# Fitting an antibody to MqsR

The surface this antibody Fv covers on MqsR, an mRNA interferase from Burkholderiaceae, combines helices rich in acidic residues with loops bearing hydrophobic and charged side chains. All structures and binding effects described here come from computation rather than experiment.

Target sequence: MEKRTPHCKLLRIKALIETGKVRLTTSAVVGARQLGFTEREALDVVMSLTDLDFHKSMTTYADHTIWQDVYRPFTVHGDVYLKLTVIDGVLIVSFKER

Starting antibody: VH: QVQLQESGPGLVKPSETLSLTCTVSGGSSFRPSSLLGWIRQPPGKGLEWIGSIYYGGSTYYNPSLKSRVTISVDTSKNQFSLKMNSMTAADTAVYYCAREAKYLQNFLTGLITLILVYWGQGTLVTVSS VL: QSALTQPPSVSGAPGQRVAISCTGSSANIGAGVGVHWYQQLPRTAPKLLIYGNSKRLSGVPDRFSGSQSGTSASLVITGLQPEDEADYFCQSYDVSLNAAVFGTGTKVTVL

In silico complex, binder last:
């Protein structure tokens, strides 16, 4: 399922990062490094997001009650595709060009 | 990959208006978050930021040039434009457009600034009679 | 208009170290907003080299390093190579002007 509005407000996402309630998946760490980001830089990209960067929200394939917010910011390493899922903290699912 | 191409006249007479366009293609062409800047470089000299524009039309100008500069976007053509009035010999320069990224050095301060990530090839504008 | 100050030129032999200073003010470099460095090869557009004081873009050799202290920044090239001959510009953001500001530029000559 998809929707054109964020499931989680950026203010909450950024607060979770600021308080250390964030986890990068292994695939996000690998994807970020392939684009040229350190893990810290990936979090800095998330901290710089605005609503203009929002693309869509979609449910996970495995669980339609879990929403992922997709952002497409332009960065120093080019365009990235960010998936942000909030369960108990910020989850960065993937970091890829485009 | 992002491609930028400046176009416009190479020669402008004193007191006339410069009009340049920048066509953006590839990758992240014209989205609401697209941010483009104009920069100039007098021959053999340094760089000067002129201003920036979001795809949605919000503009930001160098205060020293603000009174005579207009930056705009034409969404139907994927083009950004620069107009600069009252040109003088001091305005002779290579003019660049650039794709800009927002940058945050320290998220605790929240001060978001600009980095010029992809540059066009530039176009020389000579102001002469 | 405000500009960041750089030496007009520096030179070194292949293999040597050169340093390029970039001096600003408390309103820009001293505000901690980051300093970025661009390389401009002859007759080409500038190209981003280093961002956020010290972070290299992918493909930039580790012989390029950047730093910031107080109201000044520095770009250092060790193991100088002939292809490093170019103009180098620093860039920051001036919070009082709400404007991007560039350095005056430094020509690096490889002897």
């Amino acid at each position: 399922m998809e929707k054109r509005t964020p499931h989680c407000k950026l203010l909450r996402i950024k607060a979770l990062i600021e308080t250390g309630k964030v986890r990068l998946t292994t695939s996000a760490v690998v994807g970020a490094r392939q684009l040229g980001f350190t893990e810290r830089e990936a979090l800095d990209v998330v901290m710089s997001l605005t609503d203009l960067d929002f693309h869509k929200s979609m449910t996970t394939y495995a669980d339609h009650t879990i929403w992922q917010d997709v952002y497409r910011p332009f960065t120093v390493h080019g365009d990235v595709y960010l998936k942000l899922t909030v369960i108990d903290g910020v989850l960065i699912v993937s970091f890829k060009e485009r | 990959q992002v491609q930028l191409q400046e176009s416009g006249p190479g020669l402008v007479k004193p007191s006339e208006t410069l009009s340049l366009t920048c066509t953006v293609s590839g990758g992240s062409s014209f989205r609401p978050s697209s941010l483009l800047g104009w920069i100039r470089q007098p021959p053999g000299k340094g760089l000067e930021w002129i201003g920036s524009i979001y795809y949605g039309g919000s503009t930001y100008y160098n205060p020293s040039l603000k009174s005579r500069v207009t930056i705009s976007v034409d969404t139907s053509k994927n083009q950004f434009s620069l107009k600069m009035n009252s040109m003088t010999a001091a305005d002779t320069a290579v003019y660049y457009c650039a794709r800009e990224a927002k940058y945050l050095q320290n998220f605790l301060t929240g001060l978001i600034t600009l980095i010029l990530v992809y540059w066009g090839q530039g176009t020389l504008v000579t102001v002469s009679s | 208009q405000s500009a960041l100050t750089q030496p007009p030129s520096v030179s070194g032999a292949p293999g040597q170290r050169v340093a390029i200073s970039c001096t600003g003010s408390s309103a820009n470099i001293g505000a901690g907003v980051g300093v970025h460095w661009y390389q401009q090869l002859p007759r080409t557009a500038p190209k981003l080299l280093i961002y956020g004081n010290s972070k290299r873009l992918s493909g930039v050799p580790d012989r390029f390093s950047g730093s910031q202290s107080g109201t000044s920044a520095s770009l250092v090239i060790t193991g100088l190579q002939p292809e490093d001959e170019a103009d180098y510009f620093c860039q920051s953001y001036d919070v009082s002007l709400n404007a991007a500001v560039f350095g005056t530029g430094t020509k690096v000559t490889v002897l």

Numbering runs sequentially along each chain, not by an antibody convention. Each candidate is compared with the parent sequence, the best design up to that point.

## 1. Heavy-chain R31E

R31E is predicted to be neutral, and the parent sequence stays. In CDR-H1, Arg31 forms a salt bridge with target Asp79 and hydrogen-bonds to the backbone of target Arg72, whose positive charge lies close by. Glutamate instead pairs with target Arg72 and Arg98, apparently an even trade.

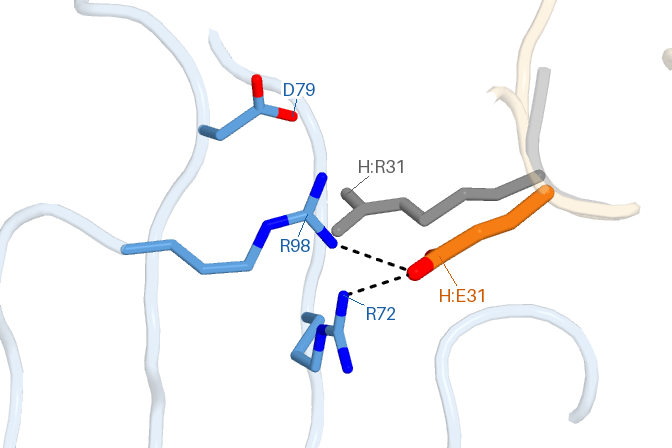
Heavy-chain R31E near target Arg72, Asp79 and Arg98, with the old side chain gray, the new one orange and target residues blue. These views use one predicted model apiece and draw its polar contacts as dashes; the description keeps to bonds found in a majority of the models.

## 2. Heavy-chain G27E with light-chain Y51A/K55S

Computed binding goes down, so the set is dropped. Light-chain framework residue Tyr51 hydrogen-bonds to target Glu41 and His77 and rests against Val76; alanine only grazes Val76. Light-chain Ser55 replaces a salt bridge to target Glu41 with a hydrogen bond, while heavy-chain Glu27 finds no stable partner. Losing the tyrosine is a plausible cost, though not isolated.

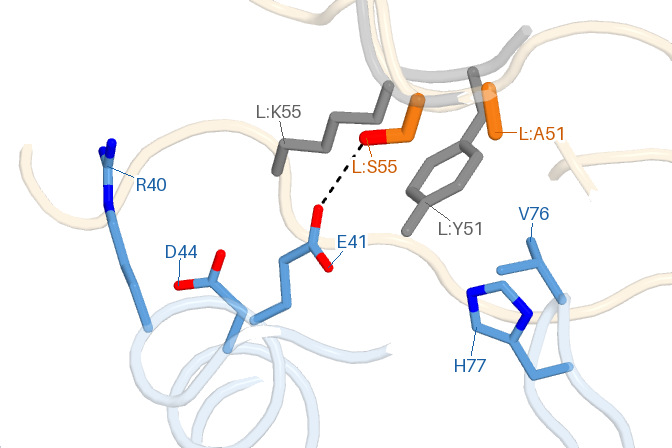
Light-chain Y51A/K55S near target Glu41, Val76 and His77.

## 3. Heavy-chain S33Y

This substitution is predicted to impair binding and is discarded. Ser33 in CDR-H1 lies against target Leu52 and Asp53, whereas tyrosine keeps only Leu52. The ring may be too bulky here.

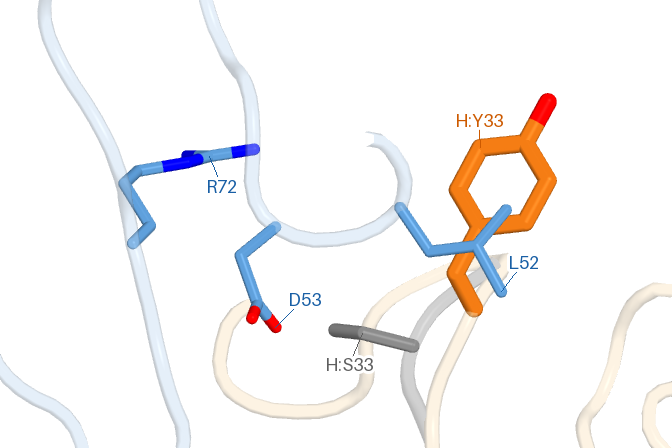
Heavy-chain S33Y near target Leu52, Asp53 and Arg72.

## 4. Light-chain K55S

Alone, K55S is computed to be favorable and enters the parent sequence. This CDR-L2 position again trades its salt bridge with target Glu41 for a hydrogen bond. Light-chain Tyr51 now also nestles against Glu41, and heavy-chain Lys102 and Phe107 gain contacts with target Ser48 and Ile17, respectively. The shorter side chain may let the interface settle, and candidate 2's loss probably comes from its other substitutions.

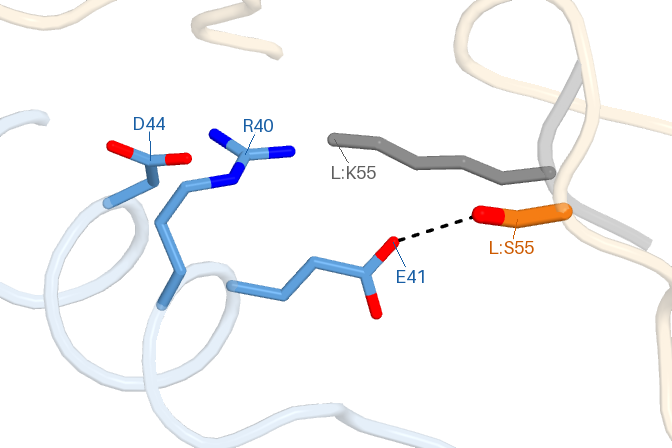
Light-chain K55S near target Arg40, Glu41 and Asp44.

## 5. Heavy-chain A101H

A101H is predicted to be strongly deleterious and is not kept. Like Ala101 in CDR-H3, histidine contacts target Phe74 and Thr75, and it adds a hydrogen bond to the Phe74 backbone. Despite other new bonds nearby, heavy-chain Lys102 loses its salt bridge with target Asp53, suggesting that the larger residue disturbs the loop.

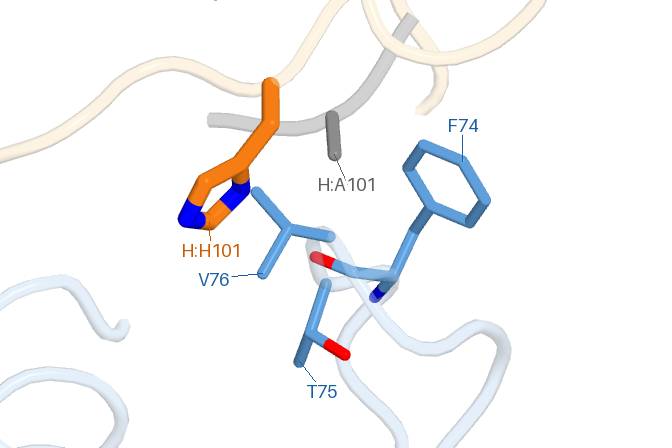
Heavy-chain A101H near target Phe74, Thr75 and Val76.

## 6. Heavy-chain I115F

Computed binding falls sharply, and Ile115 stays. This CDR-H3 residue sits against target Val76. With phenylalanine, the antibody cannot be placed reliably, so a poor fit of the rigid ring is only a guess.

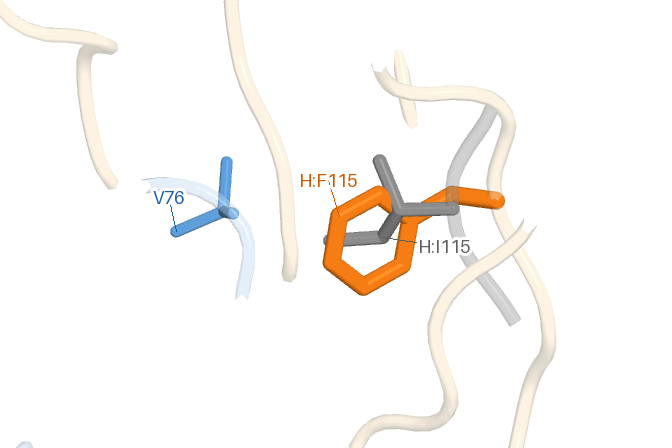
Heavy-chain I115F near target Val76.

## 7. Heavy-chain S28M/K102S/V117I

The combination is predicted to be very harmful and is rejected. In the parent sequence, Ser28 hydrogen-bonds to target Arg98, Lys102 engages target Ser48 and Asp53, and Val117 touches target Phe74 and Val76. The variant yields no trustworthy complex, and blame cannot be divided among its substitutions.

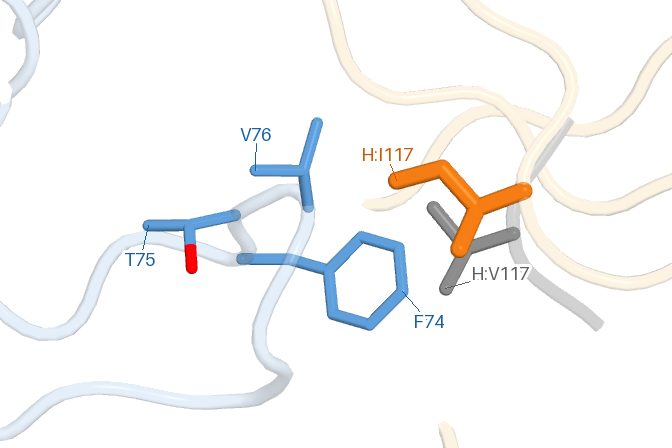
Heavy-chain V117I near target Phe74, Thr75 and Val76.

## 8. Heavy-chain R31E/L104A/F107H

Together these are predicted to improve binding, and all are carried forward. Glu31 pairs with target Arg72 and Arg98, replacing an arginine uncomfortably close to both. In CDR-H3, Ala104 keeps leucine's contact with target Met47 and adds Ser48, while His107 gives up phenylalanine's packing against target Ile17, Glu18 and Met47, merely brushing Glu18. Smaller side chains may seat the loop better, but no substitution earns individual credit.

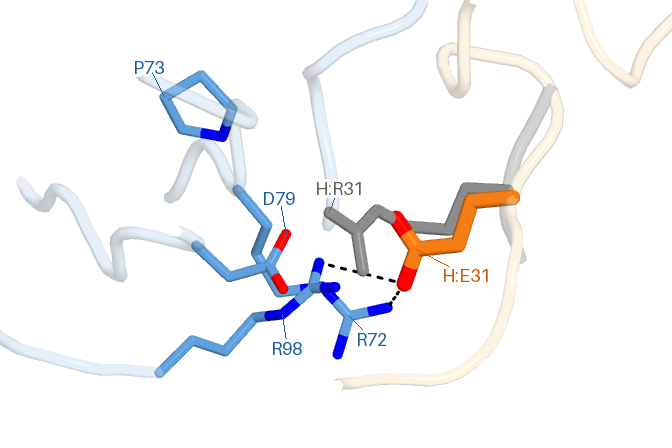
Heavy-chain R31E near target Arg72, Asp79 and Arg98.

## 9. Heavy-chain E31S/A104L/H107L

Computed binding drops steeply, leaving the parent sequence unchanged. Ser31 forfeits the salt bridges to target Arg72 and Arg98, and Leu104 retains target Met47 but loses Ser48. Leu107 reaches target Arg40, Asp44 and Met47, yet this added packing does not rescue the set.

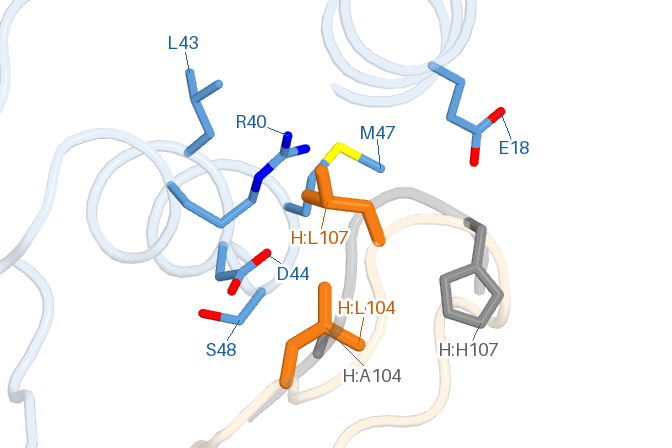
Heavy-chain A104L/H107L near target Arg40, Asp44, Met47 and Ser48.

## 10. Heavy-chain I112Y

I112Y is computed to be highly unfavorable and is set aside. Ile112 in CDR-H3 leans on target Ser48, but tyrosine only skims target Val29 as the antibody shifts. Heavy-chain Glu31 loses target Arg98, and heavy-chain Lys102 loses target Ser48 and Thr50. The ring probably cannot fit the original arrangement.

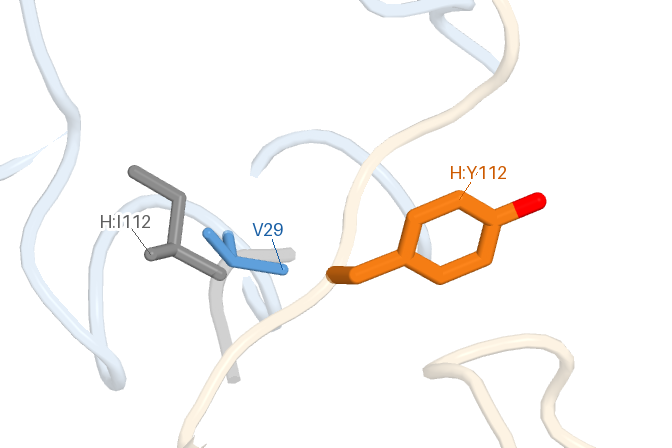
Heavy-chain I112Y near target Val29, with the old binder laid onto the new pose.

## 11. Heavy-chain K102L

K102L is predicted to impair binding severely, so lysine remains. Lys102 lies along target Ser48 and Thr50 and forms a salt bridge with Asp53. Leucine cannot pair with that acid, and no dependable binding mode emerges. Candidates 5 and 7 also sacrifice this bridge, supporting its role as an anchor.

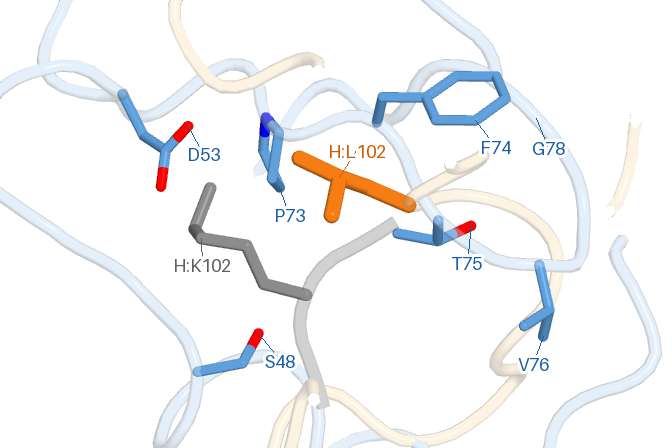
Heavy-chain K102L, laid onto the earlier design's pose, near target Ser48, Asp53 and Phe74.

## 12. Heavy-chain E100L

Computed binding goes up, and E100L joins the parent sequence. Both glutamate and leucine at this CDR-H3 position make only marginal contact with target Phe74, so direct contacts do not explain the gain. The backbone of heavy-chain Ala104 acquires a hydrogen bond to target Ser48, hinting at an effect on loop shape.

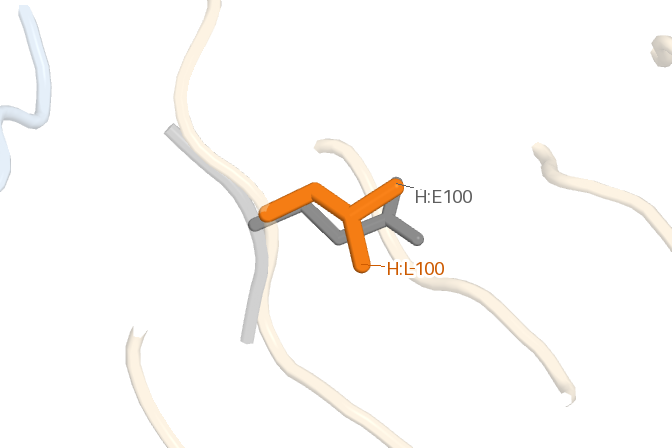
Heavy-chain E100L, with no target residue close enough to be drawn.

## 13. Heavy-chain T109W

T109W is predicted to be harmless but no better, and is not adopted. Thr109 in CDR-H3 scarcely reaches target Lys14 and Glu18. Tryptophan covers both, along with Leu11 and Met47, and hydrogen-bonds to Glu18. Heavy-chain Ala104 meanwhile loses target Met47, which may offset the gain.

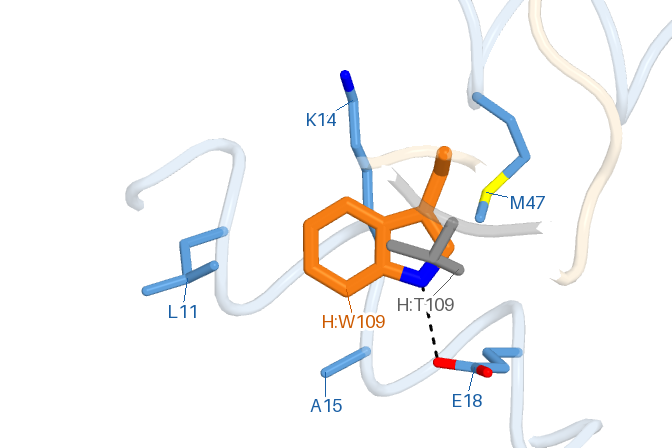
Heavy-chain T109W near target Leu11, Lys14, Glu18 and Met47.

## 14. Heavy-chain R99W

Computed binding is essentially unchanged, and Arg99 stays. Arginine and tryptophan both lie against target Phe74, suggesting that this CDR-H3 position contributes surface more than charge. CDR-H1 gains contacts with target Arg98 and Asp53, while heavy-chain Ala104 again loses target Met47.

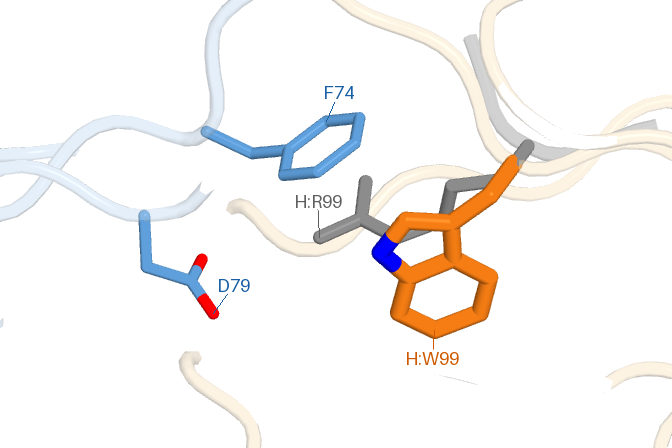
Heavy-chain R99W near target Phe74 and Asp79.

## 15. Heavy-chain S33T/R99I with light-chain S58R

This set is predicted to be deleterious and is dropped. Heavy-chain Thr33 and Ile99 preserve contact with target Leu52 and Phe74, respectively. Light-chain Arg58, replacing a serine at the fringe of target His77, hydrogen-bonds to the backbone of target Leu35. Heavy-chain Ala104 loses target Met47, but so it does in neutral candidates, leaving the decline unexplained.

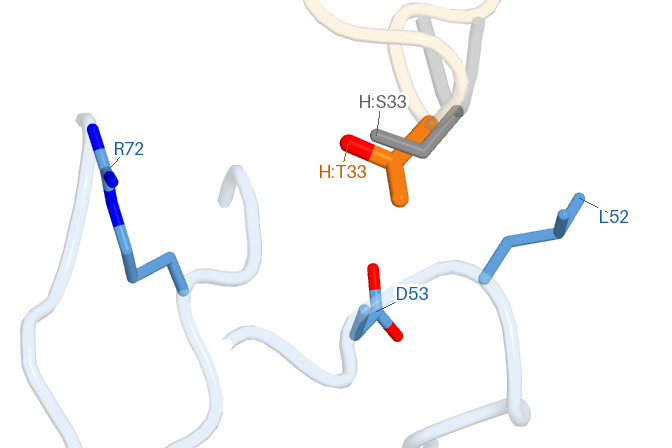
Heavy-chain S33T near target Leu52, Asp53 and Arg72.

## 16. Heavy-chain E31N/R99G/V117A

These substitutions are computed to be strongly unfavorable and are not retained. Asn31 lacks the salt bridge to target Arg98. Gly99 hardly reaches target Phe74, and Ala117 leaves it, keeping only Val76. Lost charge pairing and an uncovered aromatic ring may both contribute.

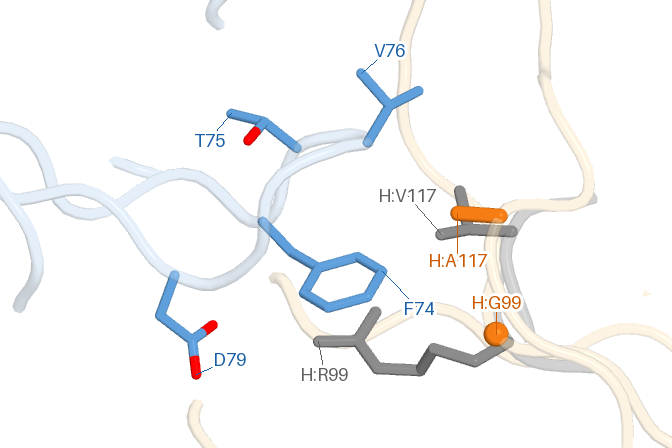
Heavy-chain R99G/V117A near target Phe74, Thr75 and Val76.

## The resulting design

Candidate 12 is the best overall, carrying heavy-chain R31E/E100L/L104A/F107H and light-chain K55S. Its predicted binding is far better than the starting antibody's, and its interface is modelled with confidence.

Final sequence: VH: QVQLQESGPGLVKPSETLSLTCTVSGGSSFEPSSLLGWIRQPPGKGLEWIGSIYYGGSTYYNPSLKSRVTISVDTSKNQFSLKMNSMTAADTAVYYCARLAKYAQNHLTGLITLILVYWGQGTLVTVSS VL: QSALTQPPSVSGAPGQRVAISCTGSSANIGAGVGVHWYQQLPRTAPKLLIYGNSSRLSGVPDRFSGSQSGTSASLVITGLQPEDEADYFCQSYDVSLNAAVFGTGTKVTVL

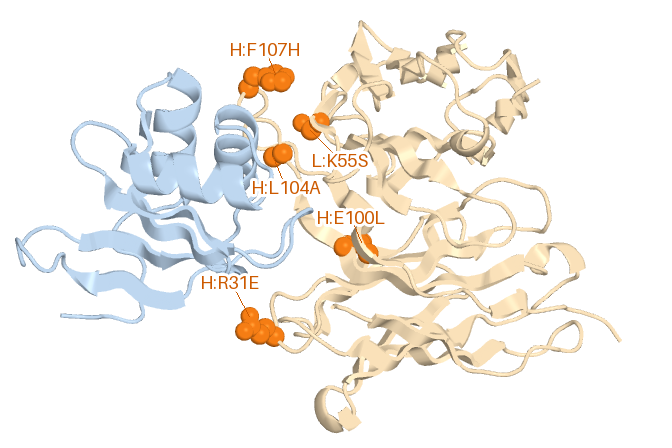
The final complex, with the target pale blue, the binder pale orange and side chains that differ from the start as orange spheres.

## What MqsR wants from a binder

The predictions favor close coverage of target Phe74, Thr75 and Val76. Heavy-chain Arg99, Ala101, Ile115, Val117 and Tyr118 supply it, with light-chain Leu48, Tyr51 and Leu57. Position 101 seems to need a small side chain and 115 an aliphatic one, while 99 accepts arginine or tryptophan.

Around that patch, they favor heavy-chain Lys102 opposite target Asp53, light-chain Ser55 at target Glu41, and leucine over glutamate at heavy-chain 100. Heavy-chain Glu31 facing target Arg98, Ala104 against target Met47 and Ser48, and His107 are favored as a group.

They disfavor losing the Lys102 salt bridge and introducing rings at heavy-chain 33, 101, 112 or 115. Extra contact alone, as with heavy-chain Trp109, does not ensure better predicted binding.